# Fitting a nanobody to a VapC toxin

How does a binder grip a surface that mixes oily side chains with exposed charges? This site on a VapC family toxin, from a type II toxin-antitoxin system of Kordiimonas pumila, has helices bearing leucine, isoleucine and aromatic residues beside an acidic loop. A nanobody has to cover the nonpolar groups while leaving the charged ones access to water or a polar partner.

The target sequence is: MGQVKVVFDSCILIDYLNGIKPAKAEIEALDKGSRCISTLTWIEVMVGVEEDHIDIVSDFLASFTVLSLNADVAMASVTVRKERKIKLPDAIIEATAIANNALLVTRNTKDFQASVSVRIPYTL

The starting nanobody is: QVQLVESGGGSVQAGGSLRLSCAASGKTDSISVMGWFRQAPGKEREGVAALSIVLDSTYYADSVKGRFTVSLDNAKNTVYLQMNSLKPEDTALYYCAARENFFGRLLNPENYDYWGQGTQVTVSA

This is the structural model for those sequences.
Amino acid sequence: MGQVKVVFDSCILIDYLNGIKPAKAEIEALDKGSRCISTLTWIEVMVGVEEDHIDIVSDFLASFTVLSLNADVAMASVTVRKERKIKLPDAIIEATAIANNALLVTRNTKDFQASVSVRIPYTL
Amino acid sequence: QVQLVESGGGSVQAGGSLRLSCAASGKTDSISVMGWFRQAPGKEREGVAALSIVLDSTYYADSVKGRFTVSLDNAKNTVYLQMNSLKPEDTALYYCAARENFFGRLLNPENYDYWGQGTQVTVSA
């Protein structure tokens, strides 16, 4: 089916792992083929992982499509960083969604506002 | 607040089995990991087993692998520790613990937020 691709921000995945029900609802509402994360989100989640979790978390992350930080994403990141003056990691995550025609899902209201391309489905 | 109540401890001869239960109540929606710990007299509290609720995965201390099994009954908010092939070295006060944060070493007691009162397991030779 023609599901819209979604790039989940790191905070959504972290909430999911912490058992936060709205995060679970957002992720599980999508078929696995539509669940995407940036390379940066993959790194941010894995940085927090100890040896005893590595296999479990790696399997969880493998259920997402990891979208590469390629030339298109890099160029979009430069534009986002300049225009929005947000930190580079957040700019890369947003740019990943933009370059891949995907909806960004985040709860970071400090750096993002809801729009046609950004969904903020819950706050904590 | 989460409250944890252990039960099922007791005395058993070496080679025997016991099943510990930990009933969780209160704001359990926020719990991501449940763990079992034990403390023998004169020793530090040590991790025995852990269960990640969200990922439905288990982790065991090397000393209990193949003998102990942790499981969850979501409908009853109860975690079990099935202890088989018990040894005198397993004698300890067993604690149930829970934590909200998924991250951090699973068998490190400092990573756990809520603790039960403990239930004694005694294994005689």

Every structure and binding outcome described here is computed rather than measured. Residues are numbered sequentially along each chain, with no antibody numbering scheme.

At the start, the binder's CDR1 loop places D29 against target K21 and S32 against target N18. In CDR2, V54, L55 and S57 cover target Y16, L17, I56 and F60, while binder Y59 meets target D52. CDR3 sets F102 and F103 against the helices, and R105 and L106 against the acidic loop. Each round edits the best design so far, called the parent.

## CDR1 and CDR3 at the polar contacts

Round 1 makes the CDR1 edit S32A, which is predicted to strengthen binding. Both serine and alanine rest against target N18, so the contact does not need the hydroxyl. Removing a polar group that has no hydrogen bond to the target may make this spot cheaper to bury. S32A is carried forward.

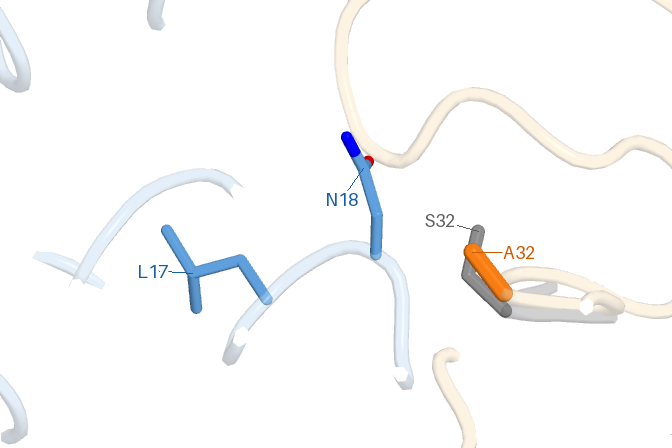
S32A beside target L17 and N18, with the old side chain in gray, the new one in orange and target residues in blue. Here and below, any dashes link polar atoms that lie close in one sampled model; the discussion ignores those that don't recur across predictions.

Round 2 tries R105P in CDR3, and computed binding goes down. Proline touches target E50 as arginine does, but binder F102 loses its backbone hydrogen bond to target H53. Proline removes a positive charge next to an acidic loop and restricts the backbone, and either could be the cost. The parent stays.

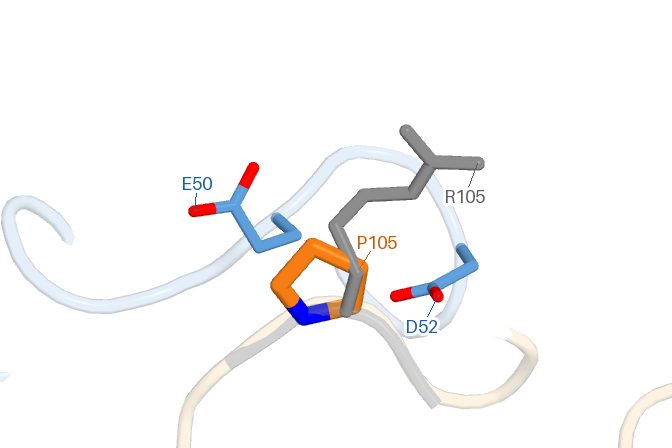
R105P beside target E50 and D52.

In round 3, N101R is predicted to weaken binding greatly. Old and new side chains alike only graze target N18. Nearby, binder F102 stops packing against N18, although binder F103 gains target L17 and binder R105 forms a salt bridge with target E50. The damage may come indirectly, through a shift in CDR3, and the edit is dropped.

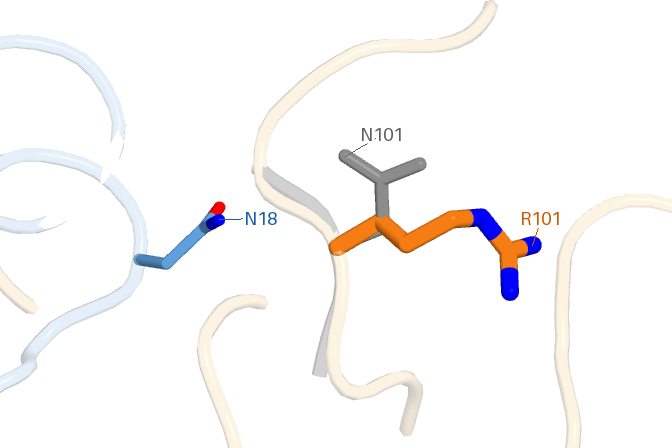
N101R beside target N18.

## CDR2 and CDR3 on the helices

Round 4 introduces V54I in CDR2, giving what is expected to be a weaker binder. Valine touches target Y16, and isoleucine also reaches L17 and K24. Binder F103 gains target L17, while the F102 backbone loses its hydrogen bond to target H53. The extra bulk may fit poorly despite touching more of the target. The parent keeps valine.

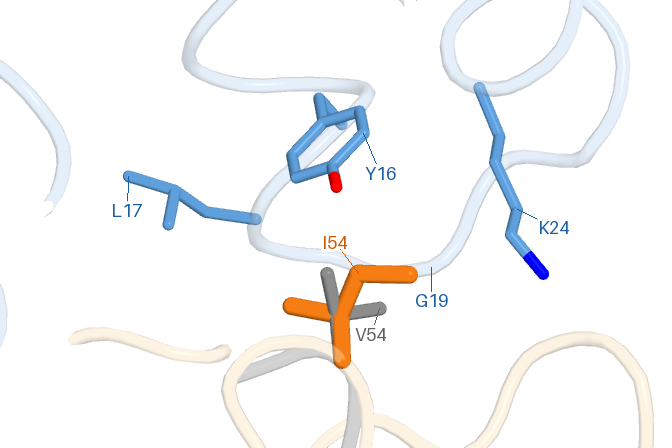
V54I among target Y16, L17, G19 and K24.

Round 5 combines L55D/F102L/F103L, and the modelled interface deteriorates sharply. In the parent, L55 sits on target L17, I56 and F60, F102 on target L17, N18, H53 and V57, and F103 on target I14 and G48. The variant cannot be placed reliably, so its contacts are unknown. Putting a charge on an oily patch while removing both rings plausibly undermines the packing, but no single edit can be blamed. None is kept.

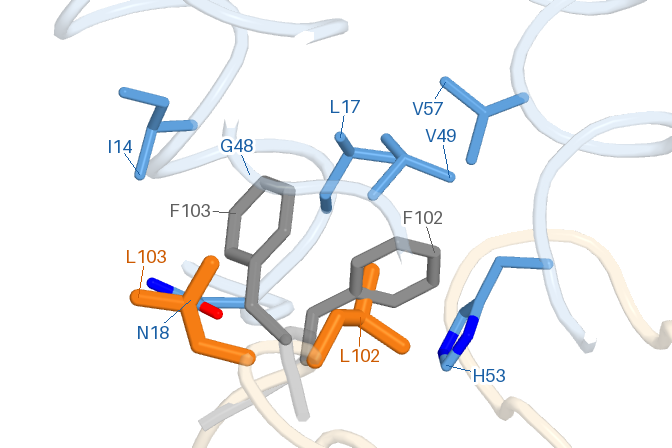
F102L and F103L, with the variant laid onto the parent's pose, near target I14, L17, N18, G48, H53 and V57.

Round 6 makes V54A, and the design is predicted to bind more tightly. Alanine keeps target Y16 and adds L17, perhaps because a smaller side chain lets CDR2 settle closer. The hydrogen bond from binder F102 to target H53 disappears, as it does with isoleucine, so that bond cannot explain the opposite outcomes. The parent now carries S32A/V54A.

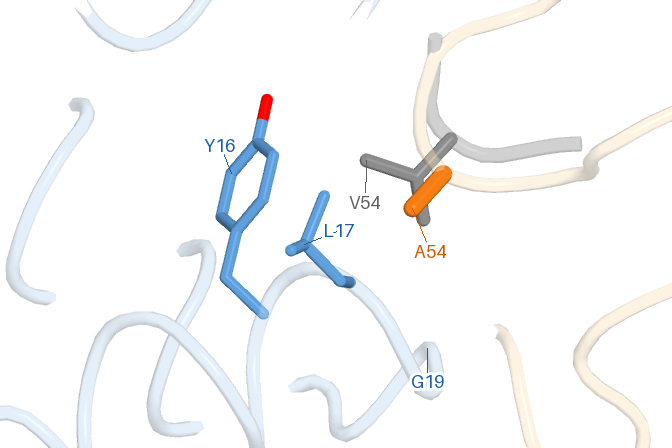
V54A beside target Y16, L17 and G19.

With N101D/F102W/G104S in round 7, computed binding falls steeply. The parent's F102 lies against the helices and makes a backbone hydrogen bond to target N18. Binder N101 only brushes N18, and binder G104 skims target G48, E50, D52 and H53. No dependable bound arrangement emerges for the variant, which is discarded. The new charge, the larger ring or the loss of glycine's flexibility could each be responsible.

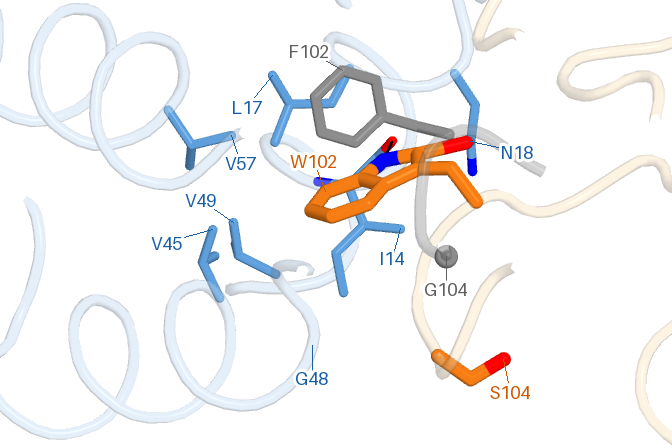
F102W and G104S with target I14, L17, N18, V45, G48, V49 and V57.

## The acidic loop and neighboring nonpolar patches

Round 8 tests L106N, which is predicted to weaken binding. Leucine packs against target D52 and H53 and makes a backbone hydrogen bond to D52. Asparagine keeps that bond and adds another to D52, and binder G104 gains a backbone bond to target H53, but the packing is lost. Hydrogen bonds must compete with water, so they probably repay less than the leucine provides. L106 stays.

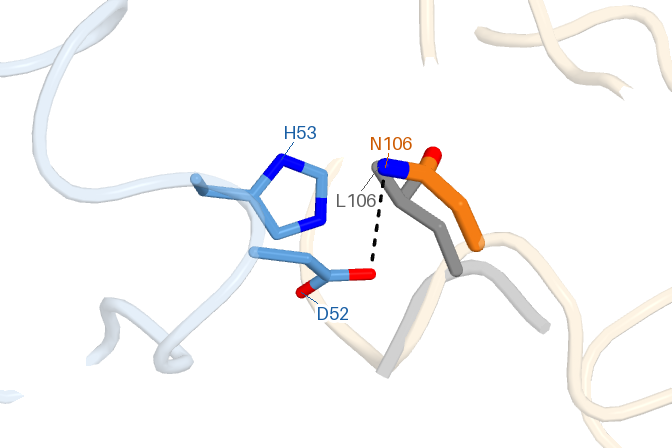
L106N beside target D52 and H53.

Round 9 brings L55Y/S57M/R105Y, and the result is expected to be a much weaker binder. In the parent, L55 covers target L17, I56 and F60, and S57 also leans on I56. Binder R105 touches target E50 and now forms a salt bridge with D52. The variant has no trustworthy pose, so crowding in CDR2 and the lost charge are only possible explanations. The parent is unchanged.

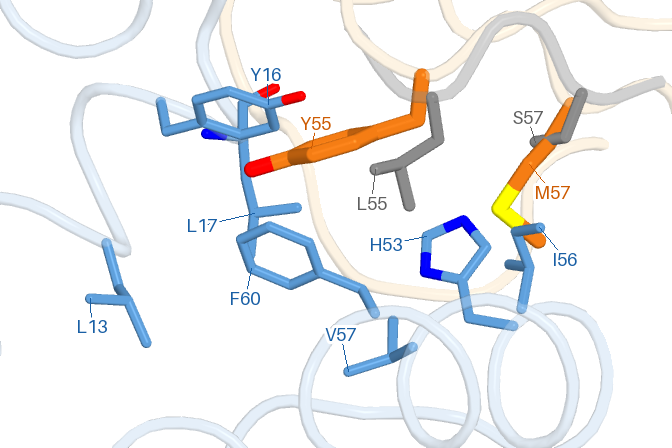
L55Y and S57M, with the variant laid onto the parent's pose, near target Y16, L17, I56 and F60.

In round 10, F103L alone sends computed binding far down. Phenylalanine spans target I14, L17 and G48, whereas leucine reaches only G48, and binder A54 also loses target Y16. A new backbone hydrogen bond from binder G104 to target H53 does not compensate. Both side chains are hydrophobic, which suggests that the ring's reach and flat shape matter. F103 is retained.

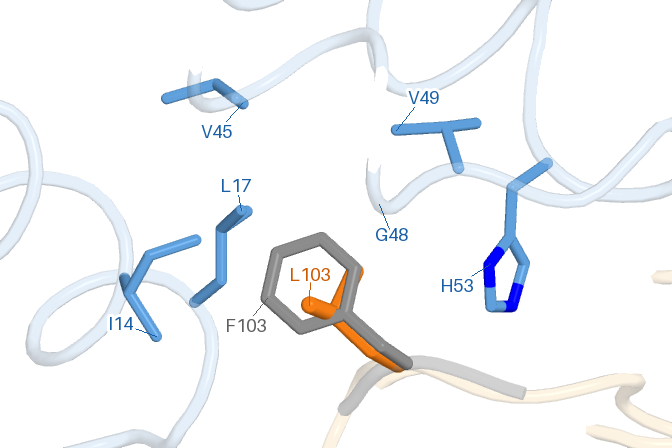
F103L among target I14, L17, V45, G48, V49 and H53.

## CDR1 and the flanks of CDR3

Round 11 applies S30N/E100R/R105K, and the modelled interface improves. Binder position 30 goes from grazing target N18 to packing against I20, while position 100 remains at the fringe of N18. Lysine at 105 keeps the contact with target E50 but lacks arginine's salt bridge to D52, and binder F103 gains target V49.

The new packing may help, as may a more positive CDR3 near an acidic loop, but the contributions cannot be separated. All three edits join the parent.

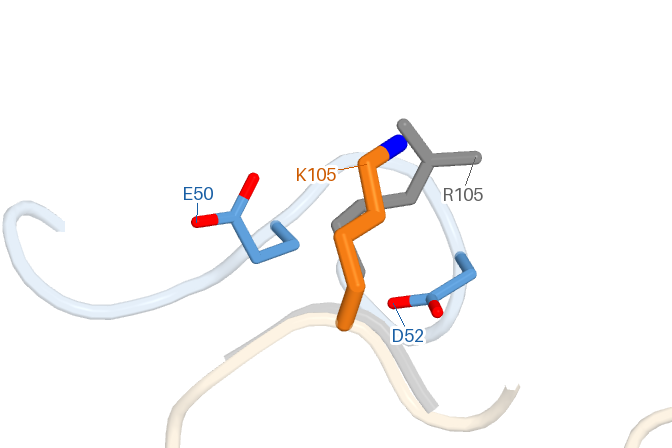
R105K beside target E50 and D52.

Round 12 tries N101R/K105P/E110G, a variant predicted to bind more weakly. Position 101 still only brushes target N18, proline still meets target E50, and position 110 has no lasting target contact before or after. Binder F102 regains its backbone bond to target H53, and binder F103 picks up target L17. These contacts do not explain the decline, and the edits are set aside.

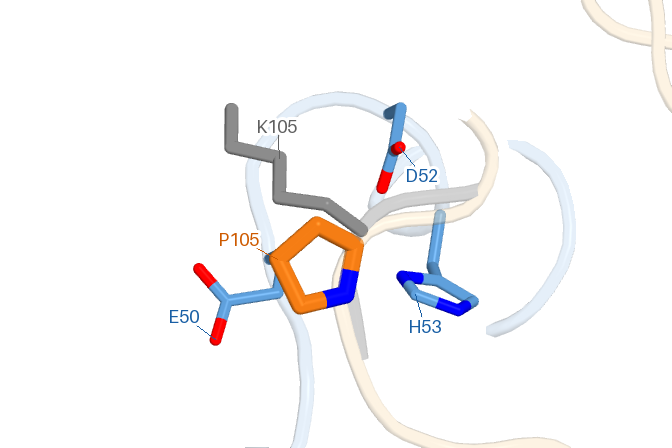
K105P beside target E50, D52 and H53.

Round 13 takes K105P by itself, and computed binding goes down. The contact with target E50 persists and nothing changes elsewhere. Proline has now fared worse than both arginine and lysine, consistent with a preference for positive charge or a less constrained backbone. Lysine stays.

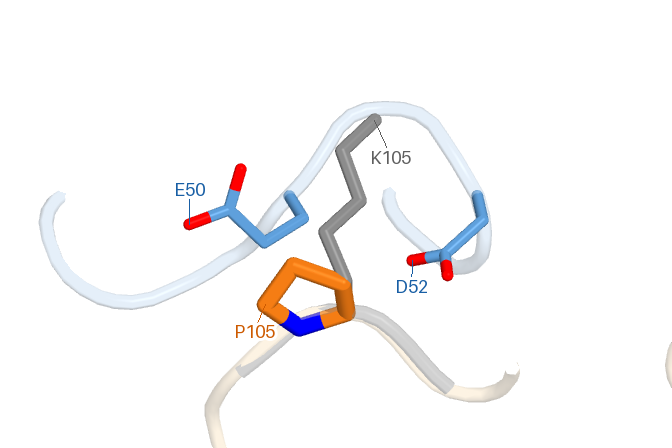
K105P with target E50 and D52.

Round 14 isolates N101R, which is predicted to weaken binding. Its own contact with target N18 remains marginal. Binder F103 trades target I14 for L17, and binder F102 and G104 gain backbone bonds to target H53. As in round 3, arginine alters how a neighboring ring packs, suggesting that N101 helps to shape the loop. Asparagine is kept.

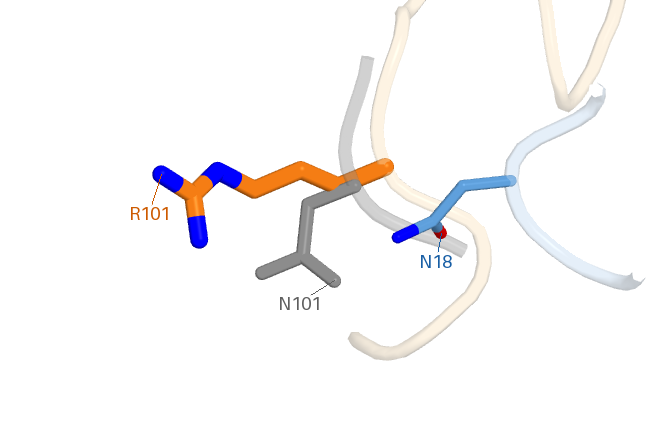
N101R with target N18.

## The surface around target I14 and G48

Round 15 makes F103L in the current parent, and the design is predicted to bind far more weakly. Phenylalanine touches target I14, G48 and V49, but leucine holds only G48. Binder F102 and G104 gain backbone bonds to target H53 without rescuing it. Losing I14 is common to this round and round 10, which points again to the ring's reach. The edit is rejected.

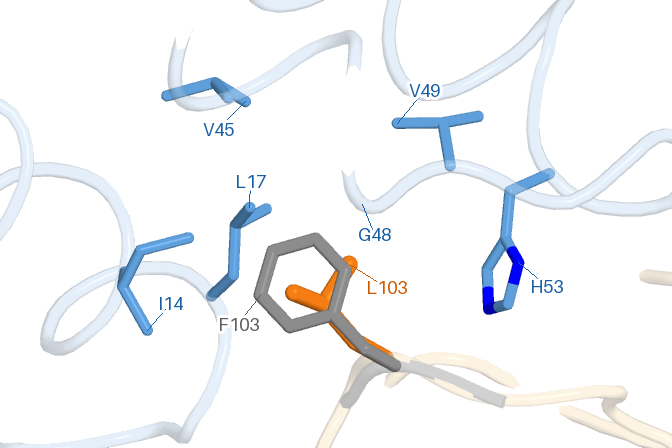
F103L with target I14, L17, V45, G48, V49 and H53.

Round 16 combines A54L/F103Y/K105R, and the modelled interface deteriorates severely. Leucine at 54 leaves target Y16 and L17 for G19 and K24. Tyrosine preserves the phenylalanine's contacts and adds a hydrogen bond to the backbone of target V45, while arginine keeps target E50 and restores the salt bridge to D52.

Excess bulk at 54 would agree with rounds 4 and 6, but burying the tyrosine hydroxyl could also carry a cost, and the edits are not tested apart. The parent stands.

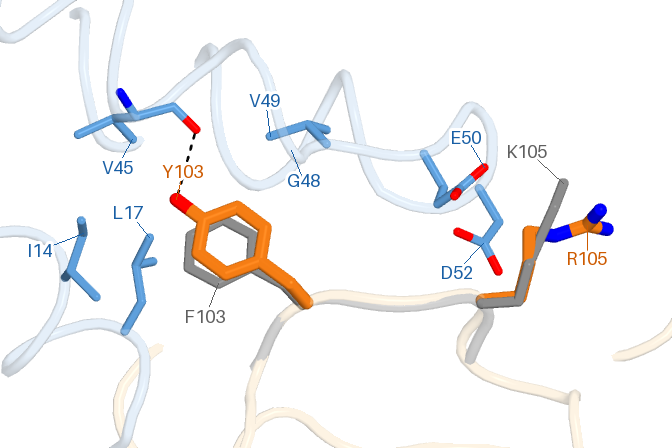
F103Y and K105R near target I14, V45, G48, V49, E50 and D52.

## The whole interface

The best design comes from round 11 and carries S30N/S32A/V54A/E100R/R105K. It is expected to be a much stronger binder than the starting nanobody, and its interface is predicted with confidence.

Its sequence is: QVQLVESGGGSVQAGGSLRLSCAASGKTDNIAVMGWFRQAPGKEREGVAALSIALDSTYYADSVKGRFTVSLDNAKNTVYLQMNSLKPEDTALYYCAARRNFFGKLLNPENYDYWGQGTQVTVSA

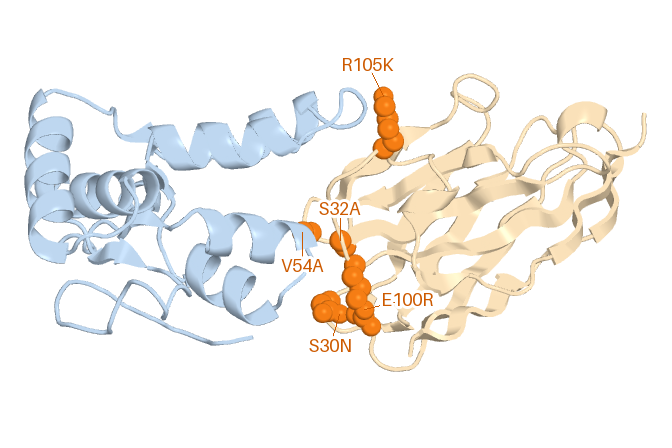
The final complex, with the target in pale blue, the binder in pale orange and the side chains that differ from the start as orange spheres.

The predictions favor a hydrophobic center, with binder F102 on target L17, N18, H53 and V57, binder F103 on target I14, G48 and V49, and binder L55 on target L17, I56 and F60. The case for phenylalanine at 103 is the most direct, since L55 and F102 are changed only alongside other residues. Around this center, small side chains do best at binder positions 32 and 54, where alanine meets target N18 and the Y16 and L17 pair, respectively.

At the acidic loop, the models favor leucine's packing at binder position 106 and a flexible, positive residue at 105. Binder N30, R100 and K105 are supported as a group, and N101 is best left alone despite its slight contact.

The edits to avoid, on these predictions, are leucine at 103, arginine at 101, proline at 105, asparagine at 106 and added bulk at 54. Extra hydrogen bonds repeatedly accompany weaker computed binding here, so preserving the nonpolar fit comes first.